# Substitutions in a nanobody against a Lachnospiraceae nucleotidyltransferase domain-containing protein

Target, a nucleotidyltransferase domain-containing protein from Lachnospiraceae: MTAQVSKIVENDFRKRLERVLYLIESYGIRYSEIGVFGSYARNDYVAASDIDLCIITDYRPGLKVSGSLREDAEELNVDIVWITPDSFQNSDSRFMTNIRKDYRRVA

Starting nanobody binder, numbered sequentially rather than by an antibody scheme: QVQLVETGGGLVQAGGSLRLSCVASGGNEITLSIGWFRQAPGKERDFVAGISAVDGTTYYQDSVKGRFTISRDNAKNTVYLQMNSLKPEDTAVYYCKAAVLAEVPSSGSGGVWGRGTLVTVSS

All structures and outcomes here are computed predictions, not laboratory measurements.

Mutant 1. G50A and S52R both lie in CDR2, where Gly50 grazes target Tyr22 and Ser52 hydrogen-bonds to target Glu18. This mutant will presumably bind more weakly than its parent, the starting design. It has no reliable pose. Arginine could pair with glutamate in principle, but may be too long for this spot; the alanine could also be responsible.

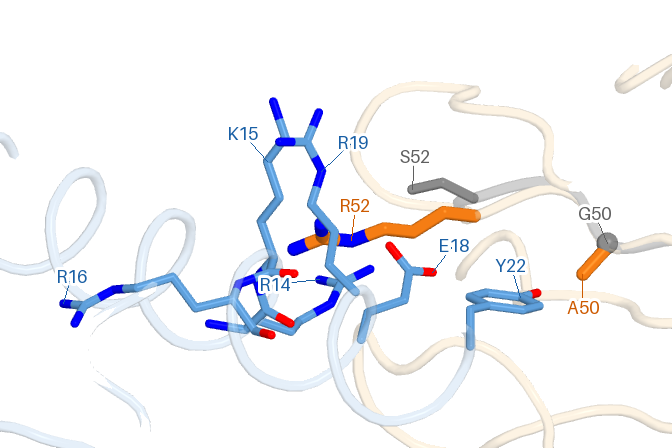
S52R and G50A on the parent's pose near target Glu18 and Tyr22, with old side chains gray, new ones orange and target residues blue. Here and below, any dashes link polar atoms that lie close in one sampled model; the description keeps to bonds found in a majority of the models.

Mutant 2. A53S changes a CDR2 residue that just reaches target Glu18, and P105G a CDR3 residue with no lasting contact. With both applied, predicted binding rises sharply, and this becomes the parent. The binder shifts: Ser53 hydrogen-bonds to target Arg14 and Glu18, while Gly105 pairs backbone to backbone with target Tyr103. The added hydroxyl and a loop freed from proline's constraints may both help.

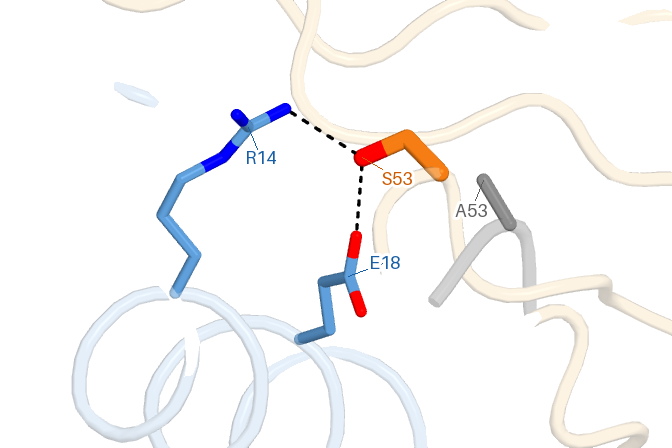
A53S with target Arg14 and Glu18.

Mutant 3. G50L replaces the glycine skirting target Tyr22, and L101I a CDR3 leucine lying against target Arg104 and Val106. The prediction is parity in affinity, so the parent stays. Leu50 still only grazes the tyrosine. Ile101 keeps leucine's partners and adds target Leu17, while binder Ser53 loses its bonds to target Glu18. Gains and losses may cancel, and a similar hydrophobe seems acceptable at 101.

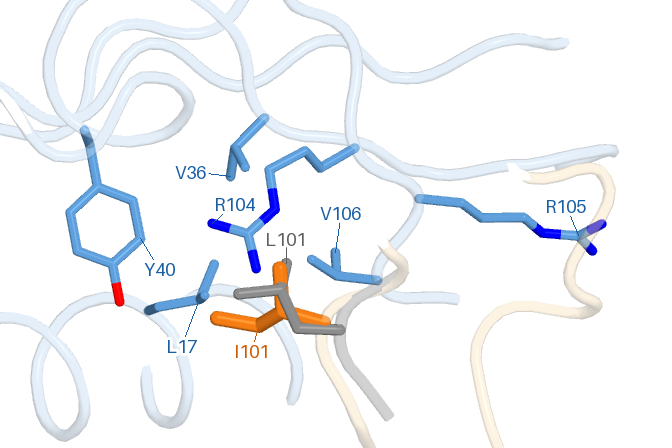
L101I among target Leu17, Arg104 and Val106.

Mutant 4. Y59K replaces the CDR2 tyrosine that rests on target Arg19 and Tyr22. The change greatly decreases predicted affinity, and no dependable pose emerges. Lysine probably fails to replace the ring's broad packing surface, and it brings a positive charge close to the target's arginine.

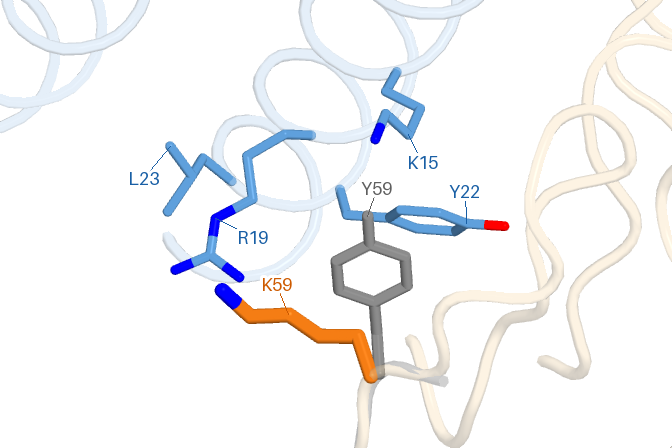
Y59K on the parent's pose, near target Lys15, Arg19 and Tyr22.

Mutant 5. L101G removes the CDR3 side chain that packs against target Arg104 and Val106. Predicted binding is much lower, and the binder cannot be placed with confidence. Since isoleucine was tolerated in mutant 3, the position probably needs hydrophobic bulk. Glycine would leave a gap and loosen the loop.

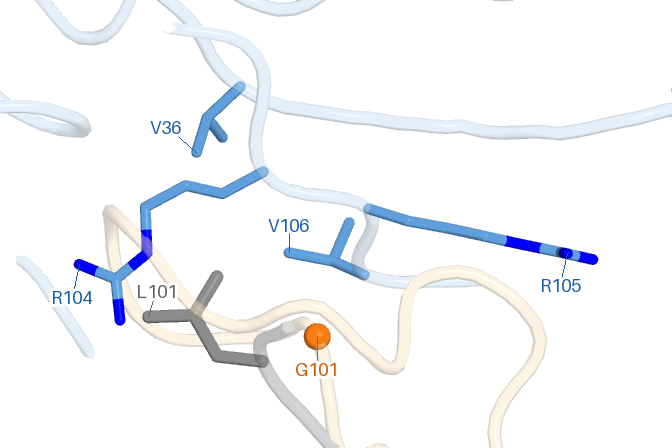
L101G on the parent's pose, beside target Arg104, Arg105 and Val106.

Mutant 6. V104G and S106Y are in CDR3, where Val104 packs against target Asp102 and Arg104, and Ser106 pairs its backbone with target Tyr103 and Arg105. Weaker binding than the parent's is expected. The pose moves, leaving Gly104 with only glancing contacts. Tyr106 reaches target Leu17, Glu18, Arg104 and Val106, but binder Thr31 and Ser53 let go of target Arg14. The new contacts apparently do not repay the lost packing and backbone pairing.

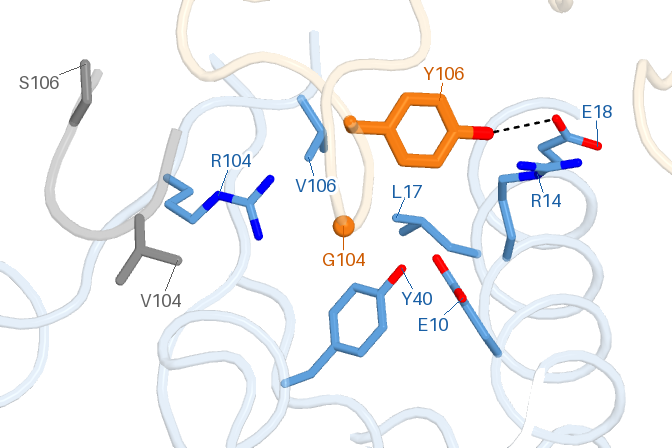
S106Y and V104G, with the parent laid onto the new pose, near target Leu17, Glu18, Arg104 and Val106.

Mutant 7. G105P restores proline where the CDR3 glycine bonds to the backbone of target Tyr103, and S109D changes a serine that brushes target Arg105. With these applied, modelled binding goes down. Pro105 has no stable contact, Asp109 forms no salt bridge, and binder Ala102 loses its backbone bonds to target Arg104 and Arg105. Proline is rigid and lacks an amide hydrogen, so it plausibly disrupts the pairing, though the aspartate may contribute.

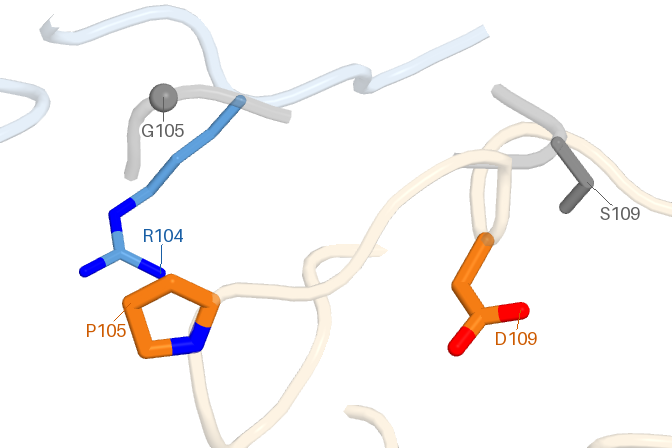
G105P and S109D, with the parent laid onto the new pose, near target Arg104.

Mutant 8. S53K replaces the CDR2 serine bonded to target Arg14 and Glu18, and G110Y the CDR3 glycine paired with the backbone of target Ala107. A large loss of affinity is predicted, with no trustworthy pose. Both substitutions put big side chains where small residues approach the target closely, so either could obstruct docking.

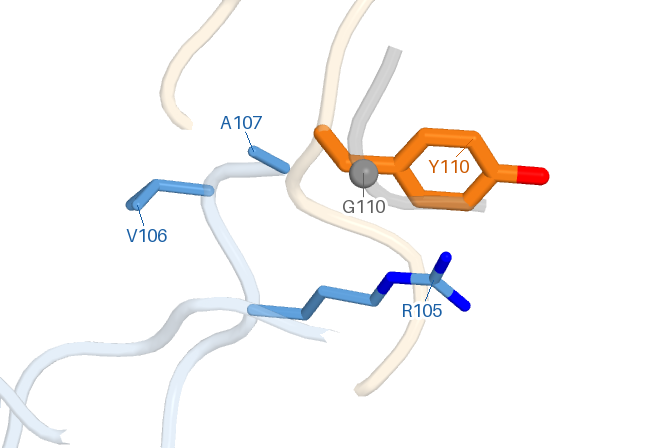
G110Y beside target Arg105, Val106 and Ala107.

Mutant 9. A99N and S109G alter CDR3 residues that lightly touch target Val106 and Arg105, respectively. Together they increase predicted affinity, and this mutant becomes the parent. Asn99 packs against target Leu21, while Gly109 remains marginal. Binder Lys97 gains a salt bridge to target Glu25 and a hydrogen bond to target Tyr31, although binder Ser53 releases target Arg14. The loop may be better seated, but neither substitution can be credited alone.

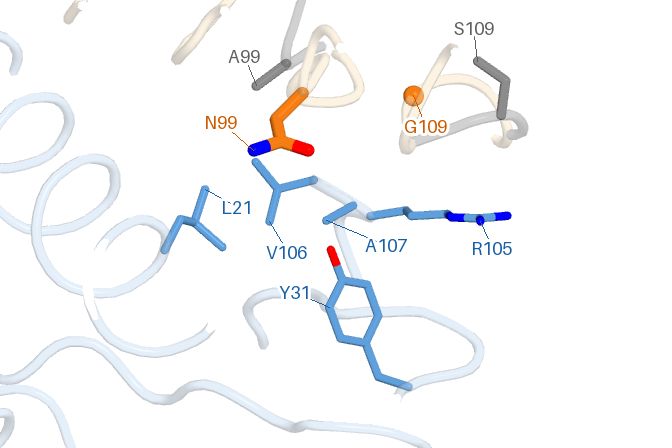
A99N and S109G with target Leu21, Tyr31, Arg105 and Val106.

Mutant 10. K97R and E103D both preserve charge in CDR3. Lys97 engages target Glu25 and Tyr31, while Glu103 hardly meets target Arg104. For this pair, predicted binding is lower. The new residues keep those contacts, but binder Val100 loses its backbone pairing with target Val106, and binder Leu101 leaves target Phe13. Even conservative substitutions may unsettle the loop between them.

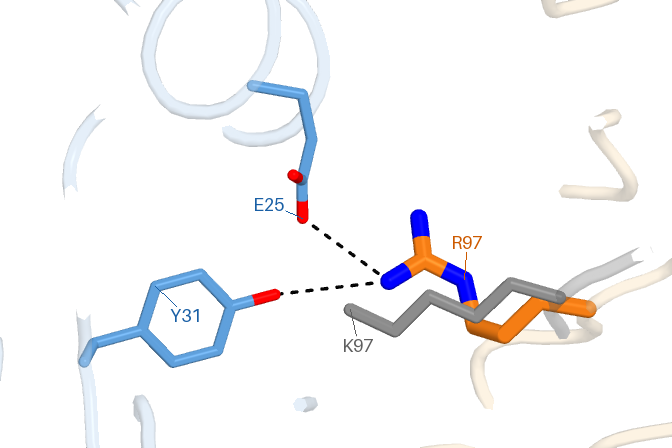
K97R with target Glu25 and Tyr31.

Mutant 11. S33K lengthens a CDR1 residue that only grazes target Glu18. The mutant will presumably bind far more weakly than the parent. Yet Lys33 packs against target Glu18, Leu21 and Tyr22 and forms a salt bridge with target Glu25. Elsewhere, binder Leu32, Val100 and Leu101 lose contacts. Making room for lysine, or partly burying its charge, may cost more than it returns.

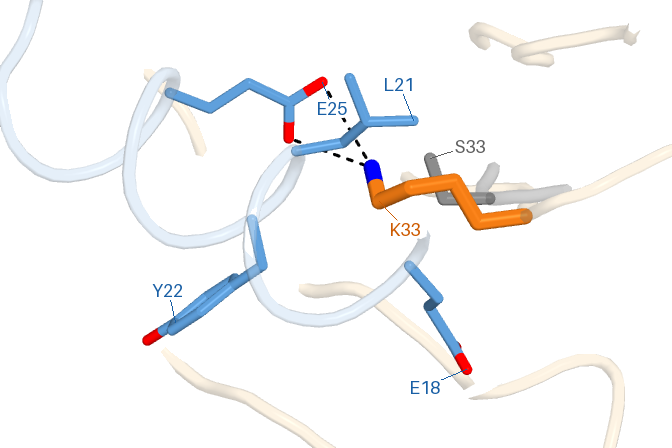
S33K with target Glu18, Leu21, Tyr22 and Glu25.

Mutant 12. S33A removes the hydroxyl from that same serine beside target Glu18. With it applied, predicted binding goes up, and this is the new parent. Ala33 packs against target Leu21 and Tyr22, and its backbone hydrogen-bonds to target Glu18 and Tyr22. Binder Asp55 also gains a salt bridge to target Arg19. A small nonpolar group seems to fit this face of the helix better than either serine or lysine.

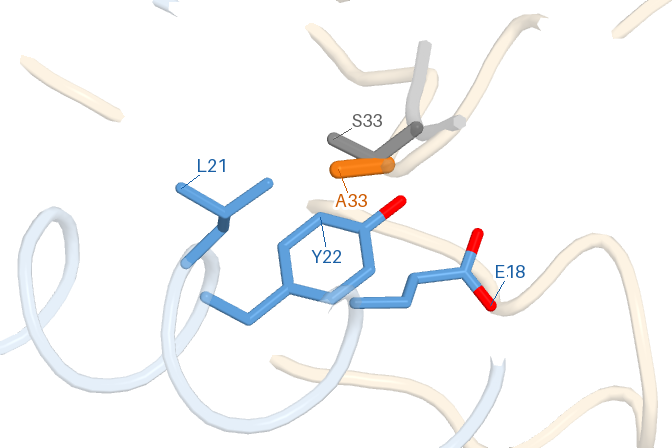
S33A with target Glu18, Leu21 and Tyr22.

Mutant 13. G35V changes a CDR1 glycine at the edge of target Tyr22, and S52Y the CDR2 serine bonded to target Glu18. The prediction is a loss of affinity. Val35 makes no lasting contact, and Tyr52 trades the hydrogen bond for packing on target Glu18 and Arg19. Binder Ala33 loses its hold on target Leu21 and Tyr22, suggesting that bulk at one or both sites lifts it off the helix.

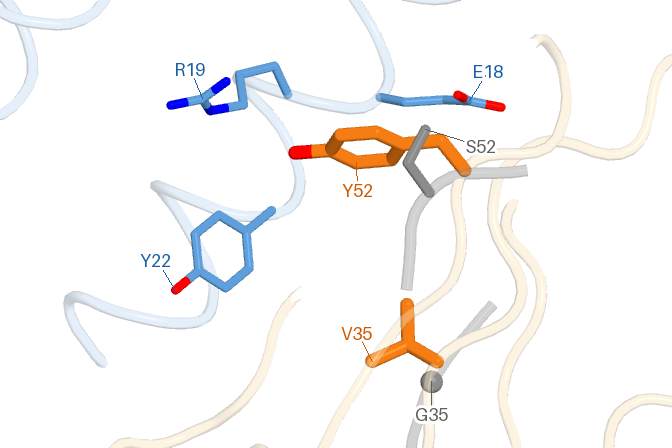
S52Y and G35V with target Glu18, Arg19 and Tyr22.

Mutant 14. V100Y and G110Q enlarge CDR3 residues that skim target Arg105 and Val106, with Gly110 also near target Ala107. They greatly decrease predicted affinity. Tyr100 stays peripheral, while Gln110 packs on and hydrogen-bonds to target Arg105. Binder Ile30 leaves target Arg14, however, and binder Ala33 loses contacts with target Glu18 and Leu21. Accommodating the larger residues may disturb CDR1's fit.

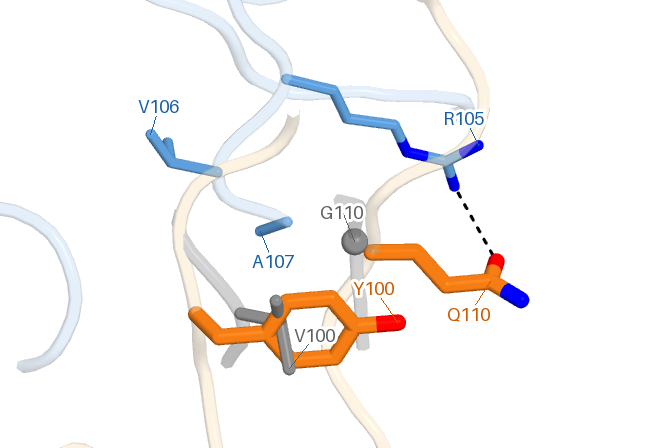
G110Q and V100Y beside target Arg105, Val106 and Ala107.

Mutant 15. V100A trims the valine that skims target Arg105 and Val106. Predicted binding holds about steady, and the parent is kept. Ala100 makes the same faint contacts, though binder Ala33 loses its backbone bond to target Tyr22. The valine side chain evidently contributes little.

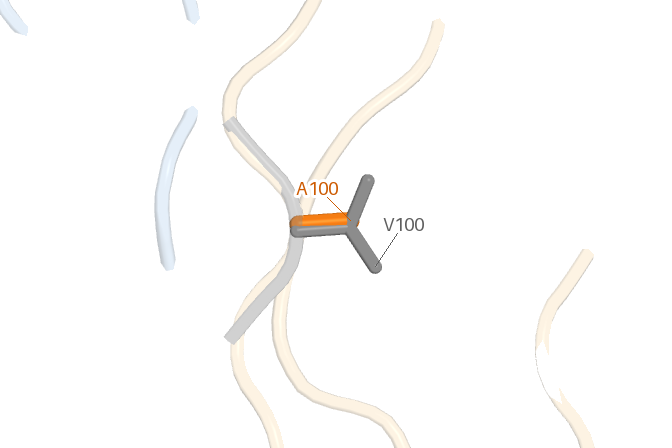
V100A, with no target residue close enough to be drawn.

Mutant 16. K97N replaces the CDR3 lysine that engages target Glu25 and Tyr31, and G109W a glycine just touching target Arg105. Much weaker binding than the parent's is expected. The binder shifts, neither new residue holds a contact, and binder Ile30 and Ala33 lose packing. Asparagine is too short and uncharged to reproduce lysine's salt bridge, a likely cost, but tryptophan's bulk may matter too.

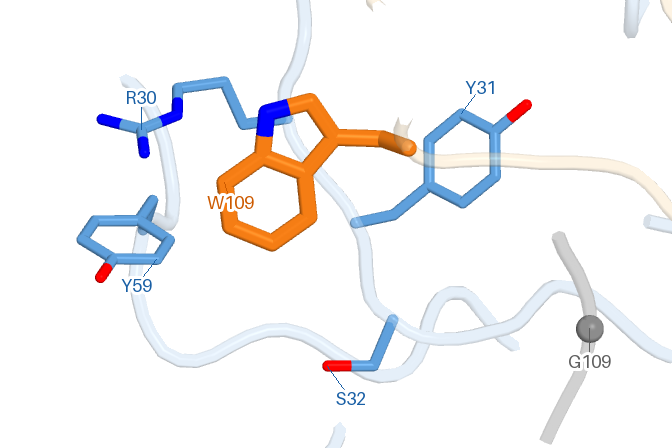
G109W, with the parent laid onto the new pose, near target Arg30, Tyr31 and Ser32.

Mutant 17. I51Y changes a CDR2 residue whose backbone hydrogen-bonds to target Tyr22. With it applied, modelled binding stays roughly flat, and the parent remains. Tyr51 keeps the same bond. Because that contact uses the main chain, the side chain probably matters little to it.

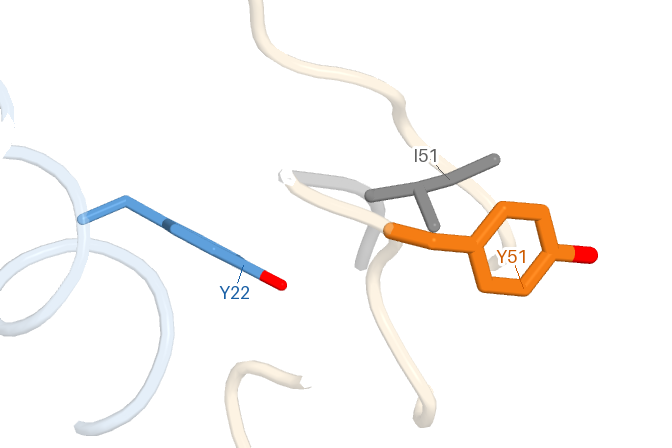
I51Y with target Tyr22.

Mutant 18. K97Y replaces the lysine bonded to target Glu25 and Tyr31, and G110I the glycine skimming target Arg105 to Ala107. A large affinity loss is predicted, and no convincing pose is found. Tyrosine cannot supply the salt bridge, and isoleucine may crowd the target strand. Either could explain the result.

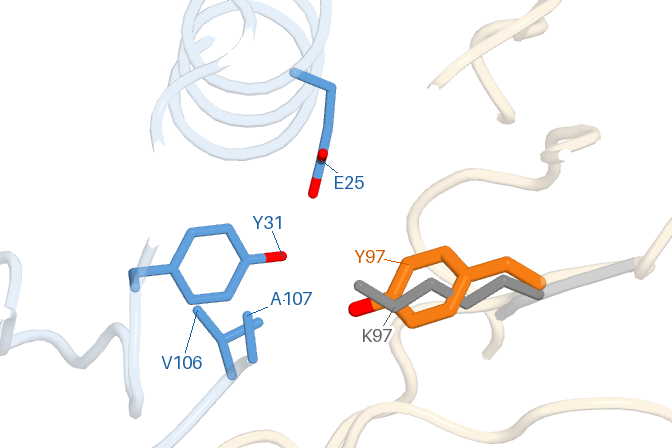
K97Y on the parent's pose, near target Glu25, Tyr31, Val106 and Ala107.

The best design overall is mutant 12, which carries S33A, A53S, A99N, P105G and S109G. It has a confidently modelled interface and is predicted to bind far better than the starting nanobody.

Its sequence is: QVQLVETGGGLVQAGGSLRLSCVASGGNEITLAIGWFRQAPGKERDFVAGISSVDGTTYYQDSVKGRFTISRDNAKNTVYLQMNSLKPEDTAVYYCKANVLAEVGSSGGGGVWGRGTLVTVSS

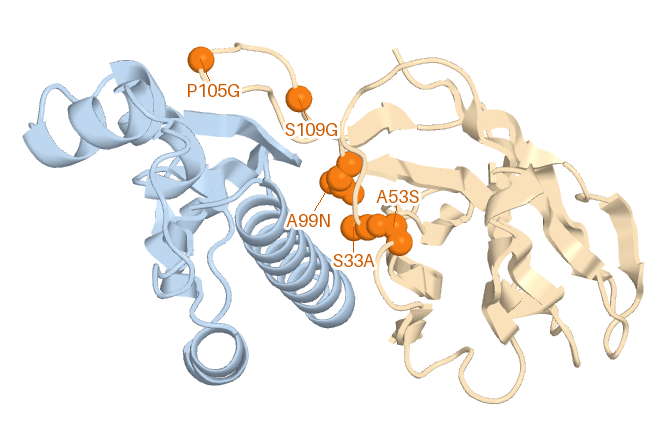
The whole final complex, with the target pale blue, the binder pale orange and side chains that differ from the start as orange spheres.

The predictions favor a binder that holds both the target helix from Phe13 to Ser26 and the strand around Arg104 to Val106. Against the helix, they favor small, close-fitting binder residues: alanine at 33 for target Leu21 and Tyr22, and serines at 52 and 53 for target Glu18. Aromatic packing surrounds these, with binder Tyr59 on target Arg19 and Tyr22, and framework Phe37 and Phe47 near target Glu25. Binder Lys97, Asp55 and Glu44 complement target Glu25, Arg19 and Arg30, respectively, though the two acids were never varied.

Along the strand, the predictions favor leucine or a similar hydrophobe at binder position 101, nestled among target Phe13, Leu17, Arg104 and Val106. They also favor a CDR3 able to hydrogen-bond to the strand's backbone, as binder Asn99 and Ala102 do, with glycines at 105, 109 and 110. Binder positions 51 and 100 tolerate tyrosine and alanine, respectively.

The clearest things to avoid are lysine at binder positions 33 or 59 and glycine at 101. Replacing Lys97, restoring Pro105, or enlarging 52, 53 or 110 also looks unfavorable, although each was tried only alongside another substitution. A new contact is worth little in these predictions if making room for it loosens the rest of the interface.